The starting design is a helical minibinder of 74 residues, and the prediction finds no reliable way to seat it on its target, 5-hydroxyisourate hydrolase from Saccharomycetales.

Starting design: QSAAESVAEILQQLKGKDPELLAILQMALRLVEKFEGQGSTQRVKDVLDFMIDAAKEQGYRDVQRDLQEVYRRQ

Target: MVDPITCHILDTTLGKPASNVIVQLYHVSDTSETAKIQQFAISRTDNDGRIKNWTFDQNNADNEKYGIQGNQWVKLVPGVYKIKFLTGKYFINQNNNRTFFPYVEIIFQVDDPDEHYHIPLLLSNHSYTTYRGS

Predicted starting complex, target first:
Amino acid sequence: MVDPITCHILDTTLGKPASNVIVQLYHVSDTSETAKIQQFAISRTDNDGRIKNWTFDQNNADNEKYGIQGNQWVKLVPGVYKIKFLTGKYFINQNNNRTFFPYVEIIFQVDDPDEHYHIPLLLSNHSYTTYRGS
Amino acid sequence: QSAAESVAEILQQLKGKDPELLAILQMALRLVEKFEGQGSTQRVKDVLDFMIDAAKEQGYRDVQRDLQEVYRRQ
């Protein structure tokens, strides 16, 4: 079963999936300068550069508020989210220790909890691109 | 017909429908052109796989299916 937020990373320098990238998900309380940002999930991209399912912090008191029961994401809650890709560690592991982007963070809005939210990332040492589509 | 030529024809289906997706897939098409020209079949397949996901996630099933056929032929 696929979780309601997924991602897919392509390494555009090498033309291949960015595997074993650590990715973290956060709740963001609002869009102000004082927003509270709290991590609630983590995963690693698979051999195809995808995350379909997350690991949740069992000690997070807010899990049930955000639709997480045990290790299952049973409901997507509308709100502001942040996805953080640990791109610096990825490039070091590929024997390339130069990167302009030690990590990449994308903040996005979930309005319709019945939609699936897929966060693509085209990634190189010198640029990244994401999109939602029209 | 090459993979790059096939993809270019498929992306015509997005003209006038989704300019942001089209722009992203045109960037990916340039990677298909590059790696196909280098003889790197696996890299072409990896780029196509990313493009297939993009079309699927935006609900363009005809584009998704046509790209999957290009993928299978690699």

Every structure and every change in binding here is computed, and none is measured. Each design mutates the baseline, the best binder so far.

## Design 1

Problem: What is the expected binding outcome of Q64E, in the binder's helix 4?

Solution: Probably unchanged binding. The mutation adds a negative charge, but the binder's placement is uncertain with either residue, so no contacts can be compared. The baseline keeps Q64.

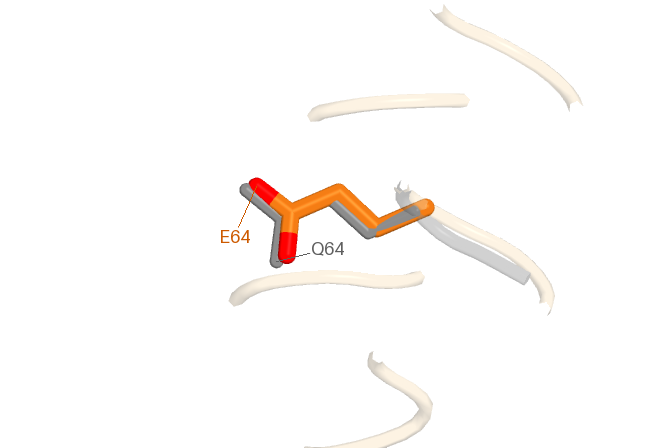
Q64E, with no target residue near enough to draw; close-ups show old side chains in gray, new ones in orange and target residues in blue. Each close-up shows one of several predicted models, with close polar atoms joined by dashes; some don't hold up in repeat predictions, and the text doesn't count them.

## Design 2

Problem: Gain, loss or no change from A28L, in helix 2?

Solution: A predicted gain. The previously unsettled binder now rests L28 against target L122. Leucine reaches farther than alanine and plausibly provides a hydrophobic foothold. L28 joins the baseline.

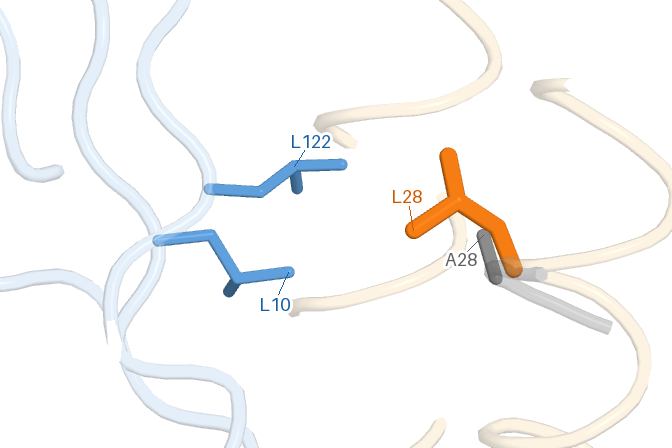
A28L beside target L10 and L122.

## Design 3

Problem: Determine whether predicted binding rises after Q38K in helix 2, together with D46Y and V47I in helix 3.

Solution: Yes, it rises. Position 38 has no consistent target contact before or after, and both V47 and I47 only graze target L10 and G15. D46 touches target P17, while Y46 covers K16 as well. A broad ring suits such a surface, but no single mutation can be credited. All three carry forward.

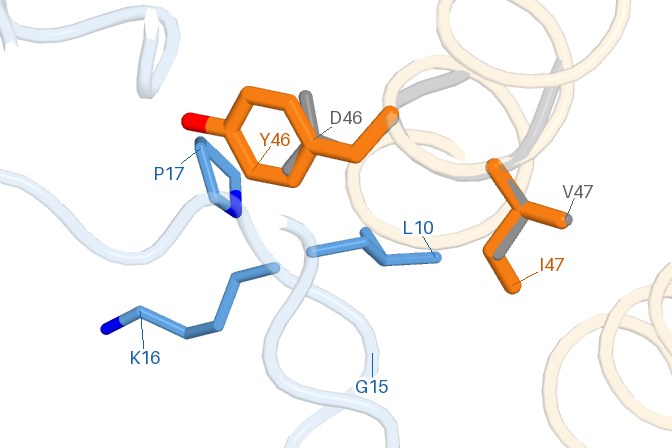
D46Y and V47I near target L10, G15, K16 and P17.

## Design 4

Problem: Does Q58N, in helix 3, do anything to predicted binding at all?

Solution: Yes, it strengthens it. Q58 simply leans on target G133, whereas N58 hydrogen-bonds to that residue's backbone. The shorter side chain seems to place its amide at a better distance. N58 is kept.

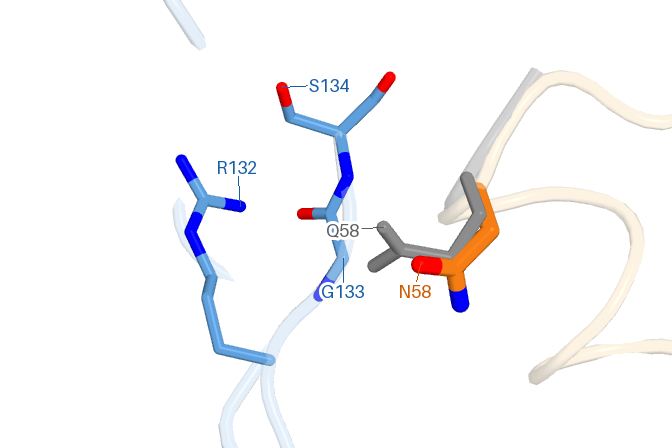
Q58N with target R132, G133 and S134.

## Design 5

Problem: What is the expected binding outcome of M27R, in helix 2?

Solution: Probably improved binding. M27 only brushes target L122 and T129, while R27 forms a hydrogen bond with T129. Arginine's long reach and polar tip likely suit that hydroxyl group. The baseline takes R27.

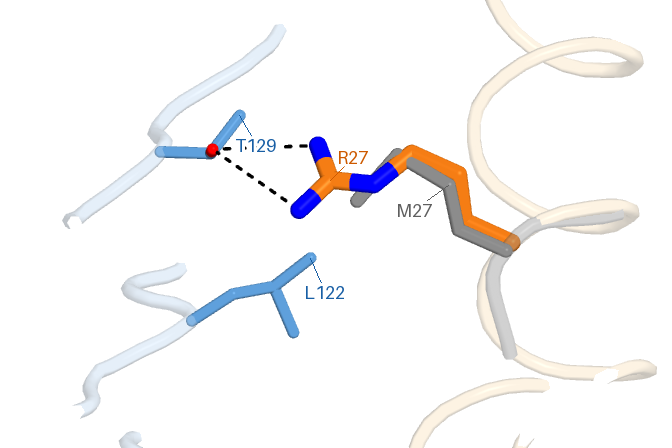
M27R beside target L122 and T129.

## Design 6

Problem: Gain, loss or no change from F50I, in helix 3?

Solution: A large predicted loss. F50 nestles among target H8, I9, L10, P120, L122 and Y131, but I50 reaches only H8 and L10. Although hydrophobic, isoleucine apparently cannot fill the space the ring occupies. F50 stays.

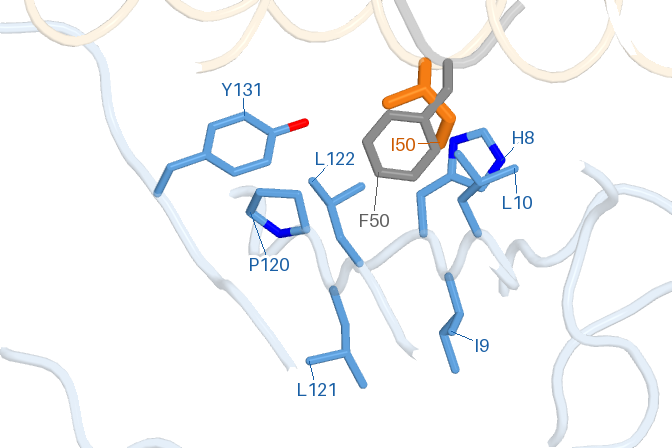
F50I among target H8, I9, L10, P120, L121, L122 and Y131.

## Design 7

Problem: Determine whether predicted binding rises after F50W, at the same helix 3 site.

Solution: No, it falls. W50 keeps most of phenylalanine's packing, adds target L121 and hydrogen-bonds to target Y131. Binder Y46 also picks up contacts with target H8, L10 and D48, while binder D53 loses its hydrogen bond to target H8. The bulkier ring may unsettle its neighbors, so extra contacts need not mean a better fit. The baseline retains F50.

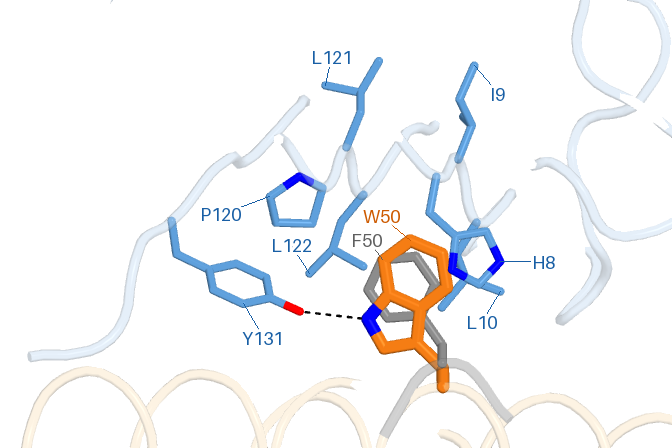
F50W among target H8, I9, L10, P120, L121, L122 and Y131.

## Design 8

Problem: Do D18S in a loop, and E20Q and F35Y in helix 2, together do anything to predicted binding?

Solution: Not really, they are neutral. S18 trades aspartate's hydrogen bonds to target S134 for one to the target G133 backbone, and Q20 gives up glutamate's contact with S134. F35 lies against target L14 and G15; Y35 keeps G15 and hydrogen-bonds to the backbone of target T13 and L14. Elsewhere, binder L28 leaves target L122, but binder R43 escapes the like charge of target K16. Gains and losses may cancel, and none of the three is kept.

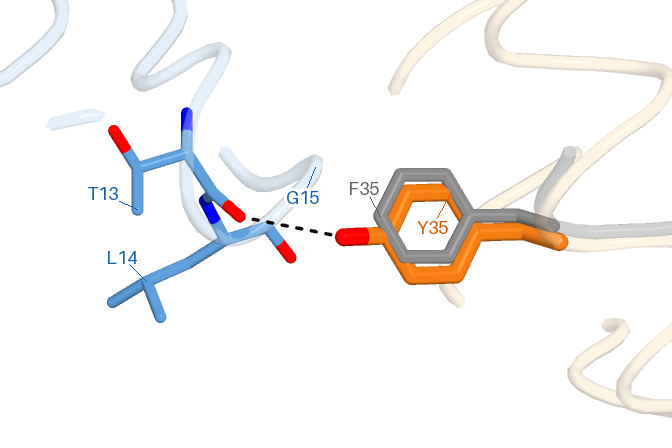
F35Y with target T13, L14 and G15.

## Design 9

Problem: What is the expected binding outcome of L28N, in helix 2?

Solution: Probably diminished binding. L28 sits against target L122, which N28 hardly reaches, and binder R43 stops packing against target K16. A polar amide is a poor partner for leucine, suggesting that this site needs hydrophobic bulk. L28 remains.

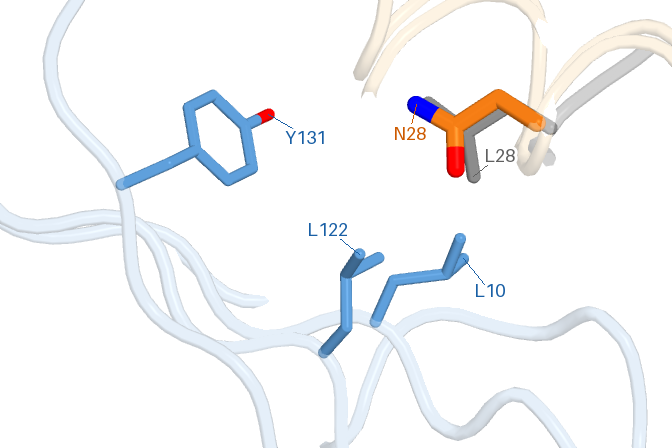
L28N near target L10, L122 and Y131.

## Design 10

Problem: Gain, loss or no change from E57L, in helix 3?

Solution: No appreciable change is predicted. Both side chains lie against target H118, so the charge seems dispensable. Binder L28 loses contact with target L122, without an evident net cost. The baseline keeps E57.

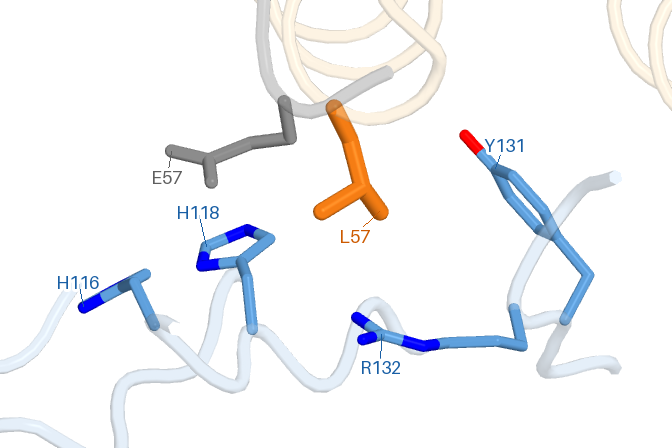
E57L near target H116, H118, Y131 and R132.

## Design 11

Problem: Determine whether predicted binding rises after D53L, in helix 3.

Solution: No, it falls. D53 hydrogen-bonds to target H8 and forms a salt bridge with target R50. L53 touches both, plus target H118, but can make neither polar interaction. Nonpolar packing appears to be a poor substitute here, and D53 stays.

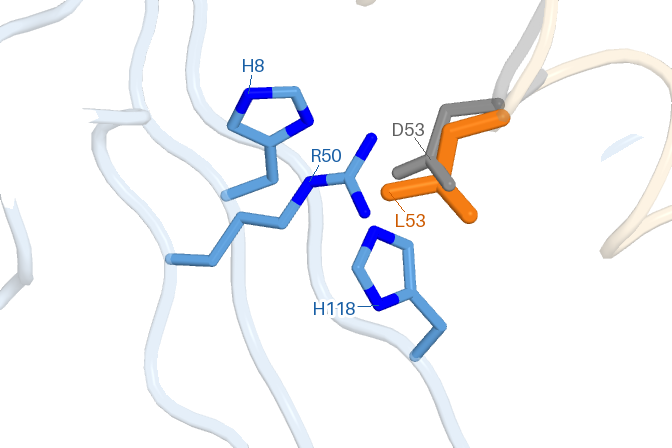
D53L with target H8, R50 and H118.

## Design 12

Problem: Does E20V, in helix 2, do anything to predicted binding at all?

Solution: Yes, it strengthens it. Both E20 and V20 rest against target S134, so the contacts do not explain the gain. One possibility is that a compact, uncharged side chain is easier to bury there. V20 enters the baseline.

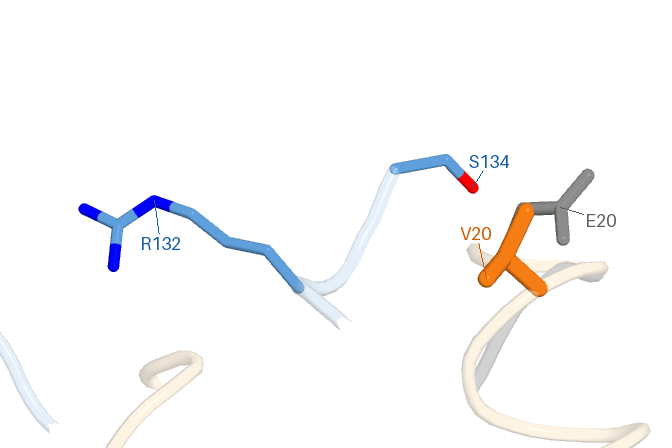
E20V beside target R132 and S134.

## Design 13

Problem: What is the expected binding outcome of D49N, in helix 3?

Solution: Probably diminished binding. D49 forms a salt bridge with target R50, which N49 merely skims. The two side chains are nearly the same size, so the lost negative charge is the likely cause. D49 is retained.

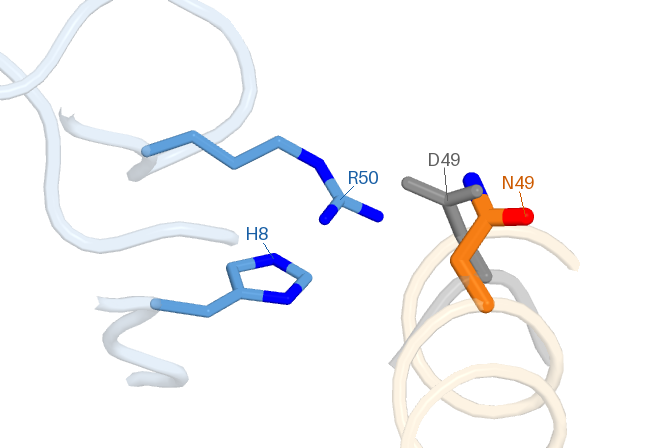
D49N near target H8 and R50.

## Design 14

Problem: Gain, loss or no change from D49W, at the same helix 3 site?

Solution: A large predicted loss. W49 presses against target D48 and R50, but the salt bridge is gone. Like asparagine it lacks the charge, and its bulk in a polar patch may account for the heavier penalty. D49 stays.

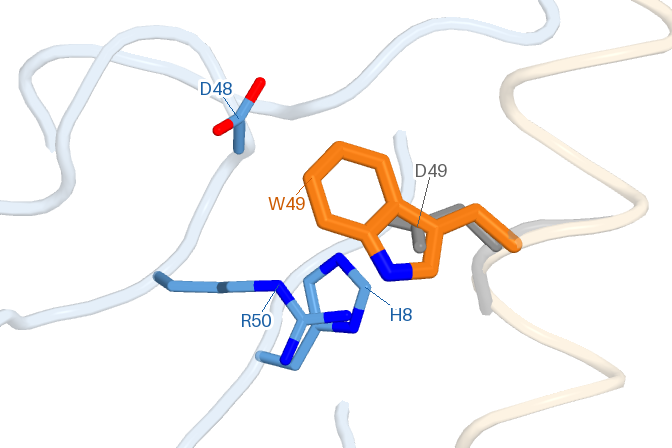
D49W with target H8, D48 and R50.

## Design 15

Problem: Determine whether predicted binding rises after R43T, in helix 3.

Solution: No, it falls sharply. R43 hydrogen-bonds to the backbone of target L14 and lies along target G15 and K16, despite sharing lysine's charge. T43 contacts only G15, with a hydrogen bond to its backbone, and binder D18 also loses contacts with target G133 and S134. Arginine's reach appears to outweigh the repulsion. The baseline keeps R43.

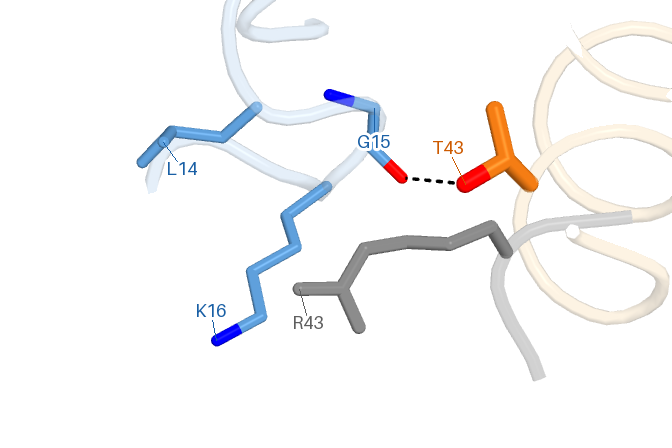
R43T beside target L14, G15 and K16.

## Design 16

Problem: Does F50V, in helix 3, do anything to predicted binding at all?

Solution: Yes, it weakens it greatly. V50 holds on to target H8 and L10 but loses I9, P120, L122 and Y131, and binder A54 also parts from Y131. Valine and isoleucine seem too small and tryptophan too large, so F50 remains.

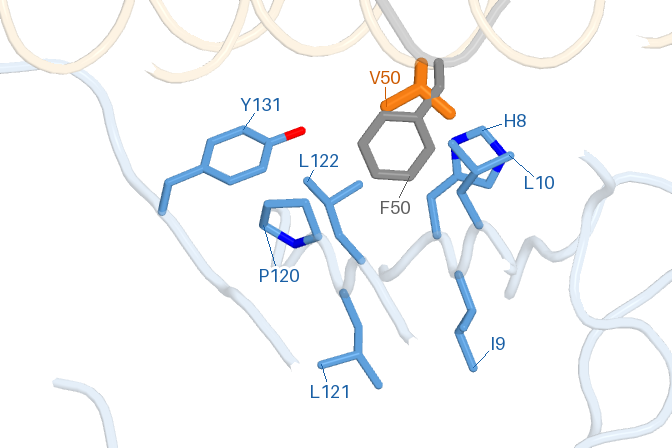
F50V among target H8, I9, L10, P120, L121, L122 and Y131.

## Design 17

Problem: What is the expected binding outcome of A54L, in helix 3?

Solution: Probably improved binding. A54 touches target Y131, whereas L54 packs against target P120. Y131 now hydrogen-bonds to binder D18 and meets binder V20 and L21, while D18 lets go of target G133 and S134. Leucine plausibly fills space beside the proline and steers the tyrosine toward new partners. L54 carries forward.

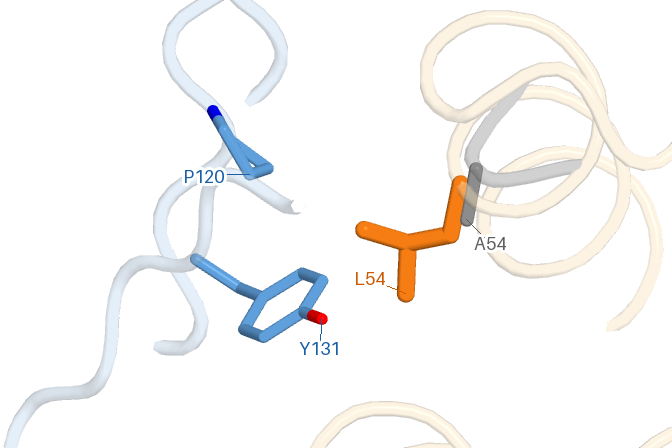
A54L with target P120 and Y131.

## Design 18

Problem: Gain, loss or no change from E57S, in helix 3?

Solution: Essentially no change is predicted. S57 touches target H118, as E57 does. With glutamate, leucine and serine faring alike, the position seems tolerant of both size and charge. E57 stays.

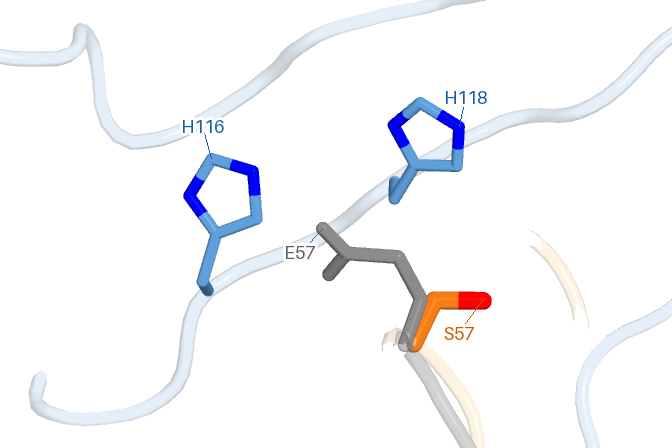
E57S near target H116 and H118.

## What the predictions favor

The best binder is design 17, carrying E20V, M27R, A28L, Q38K, D46Y, V47I, A54L and Q58N. It is predicted to bind far better than the starting design, with a confidently modelled interface.

Final design: QSAAESVAEILQQLKGKDPVLLAILQRLLRLVEKFEGKGSTQRVKYILDFMIDLAKENGYRDVQRDLQEVYRRQ

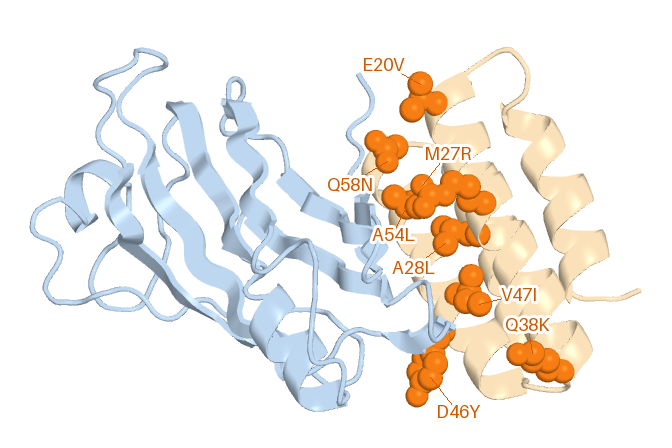
The final complex, with the target in pale blue, the binder in pale orange and side chains that differ from the start as orange spheres.

The predictions favor a well-fitted hydrophobic center on the target's strands. Binder position 50 wants phenylalanine against target H8, I9, L10 and P120 to L122, supported by leucines at 28, on target L122, and 54, on target P120. Binder V20, L21 and I24 gather around target Y131, which hydrogen-bonds to binder D18.

Around that center, they favor specific polar partners: aspartates at binder 49 and 53 for target R50, arginine at 43 for the target L14 backbone, arginine at 27 for target T129, and asparagine at 58 for the target G133 backbone. Binder Y46 covers target K16 and P17, though its contribution is never isolated, and position 57 accepts varied side chains.

The changes to avoid, by these predictions, are shrinking or enlarging binder F50, putting a small or polar residue at 28, removing the negative charge at 49 or 53, and shortening R43.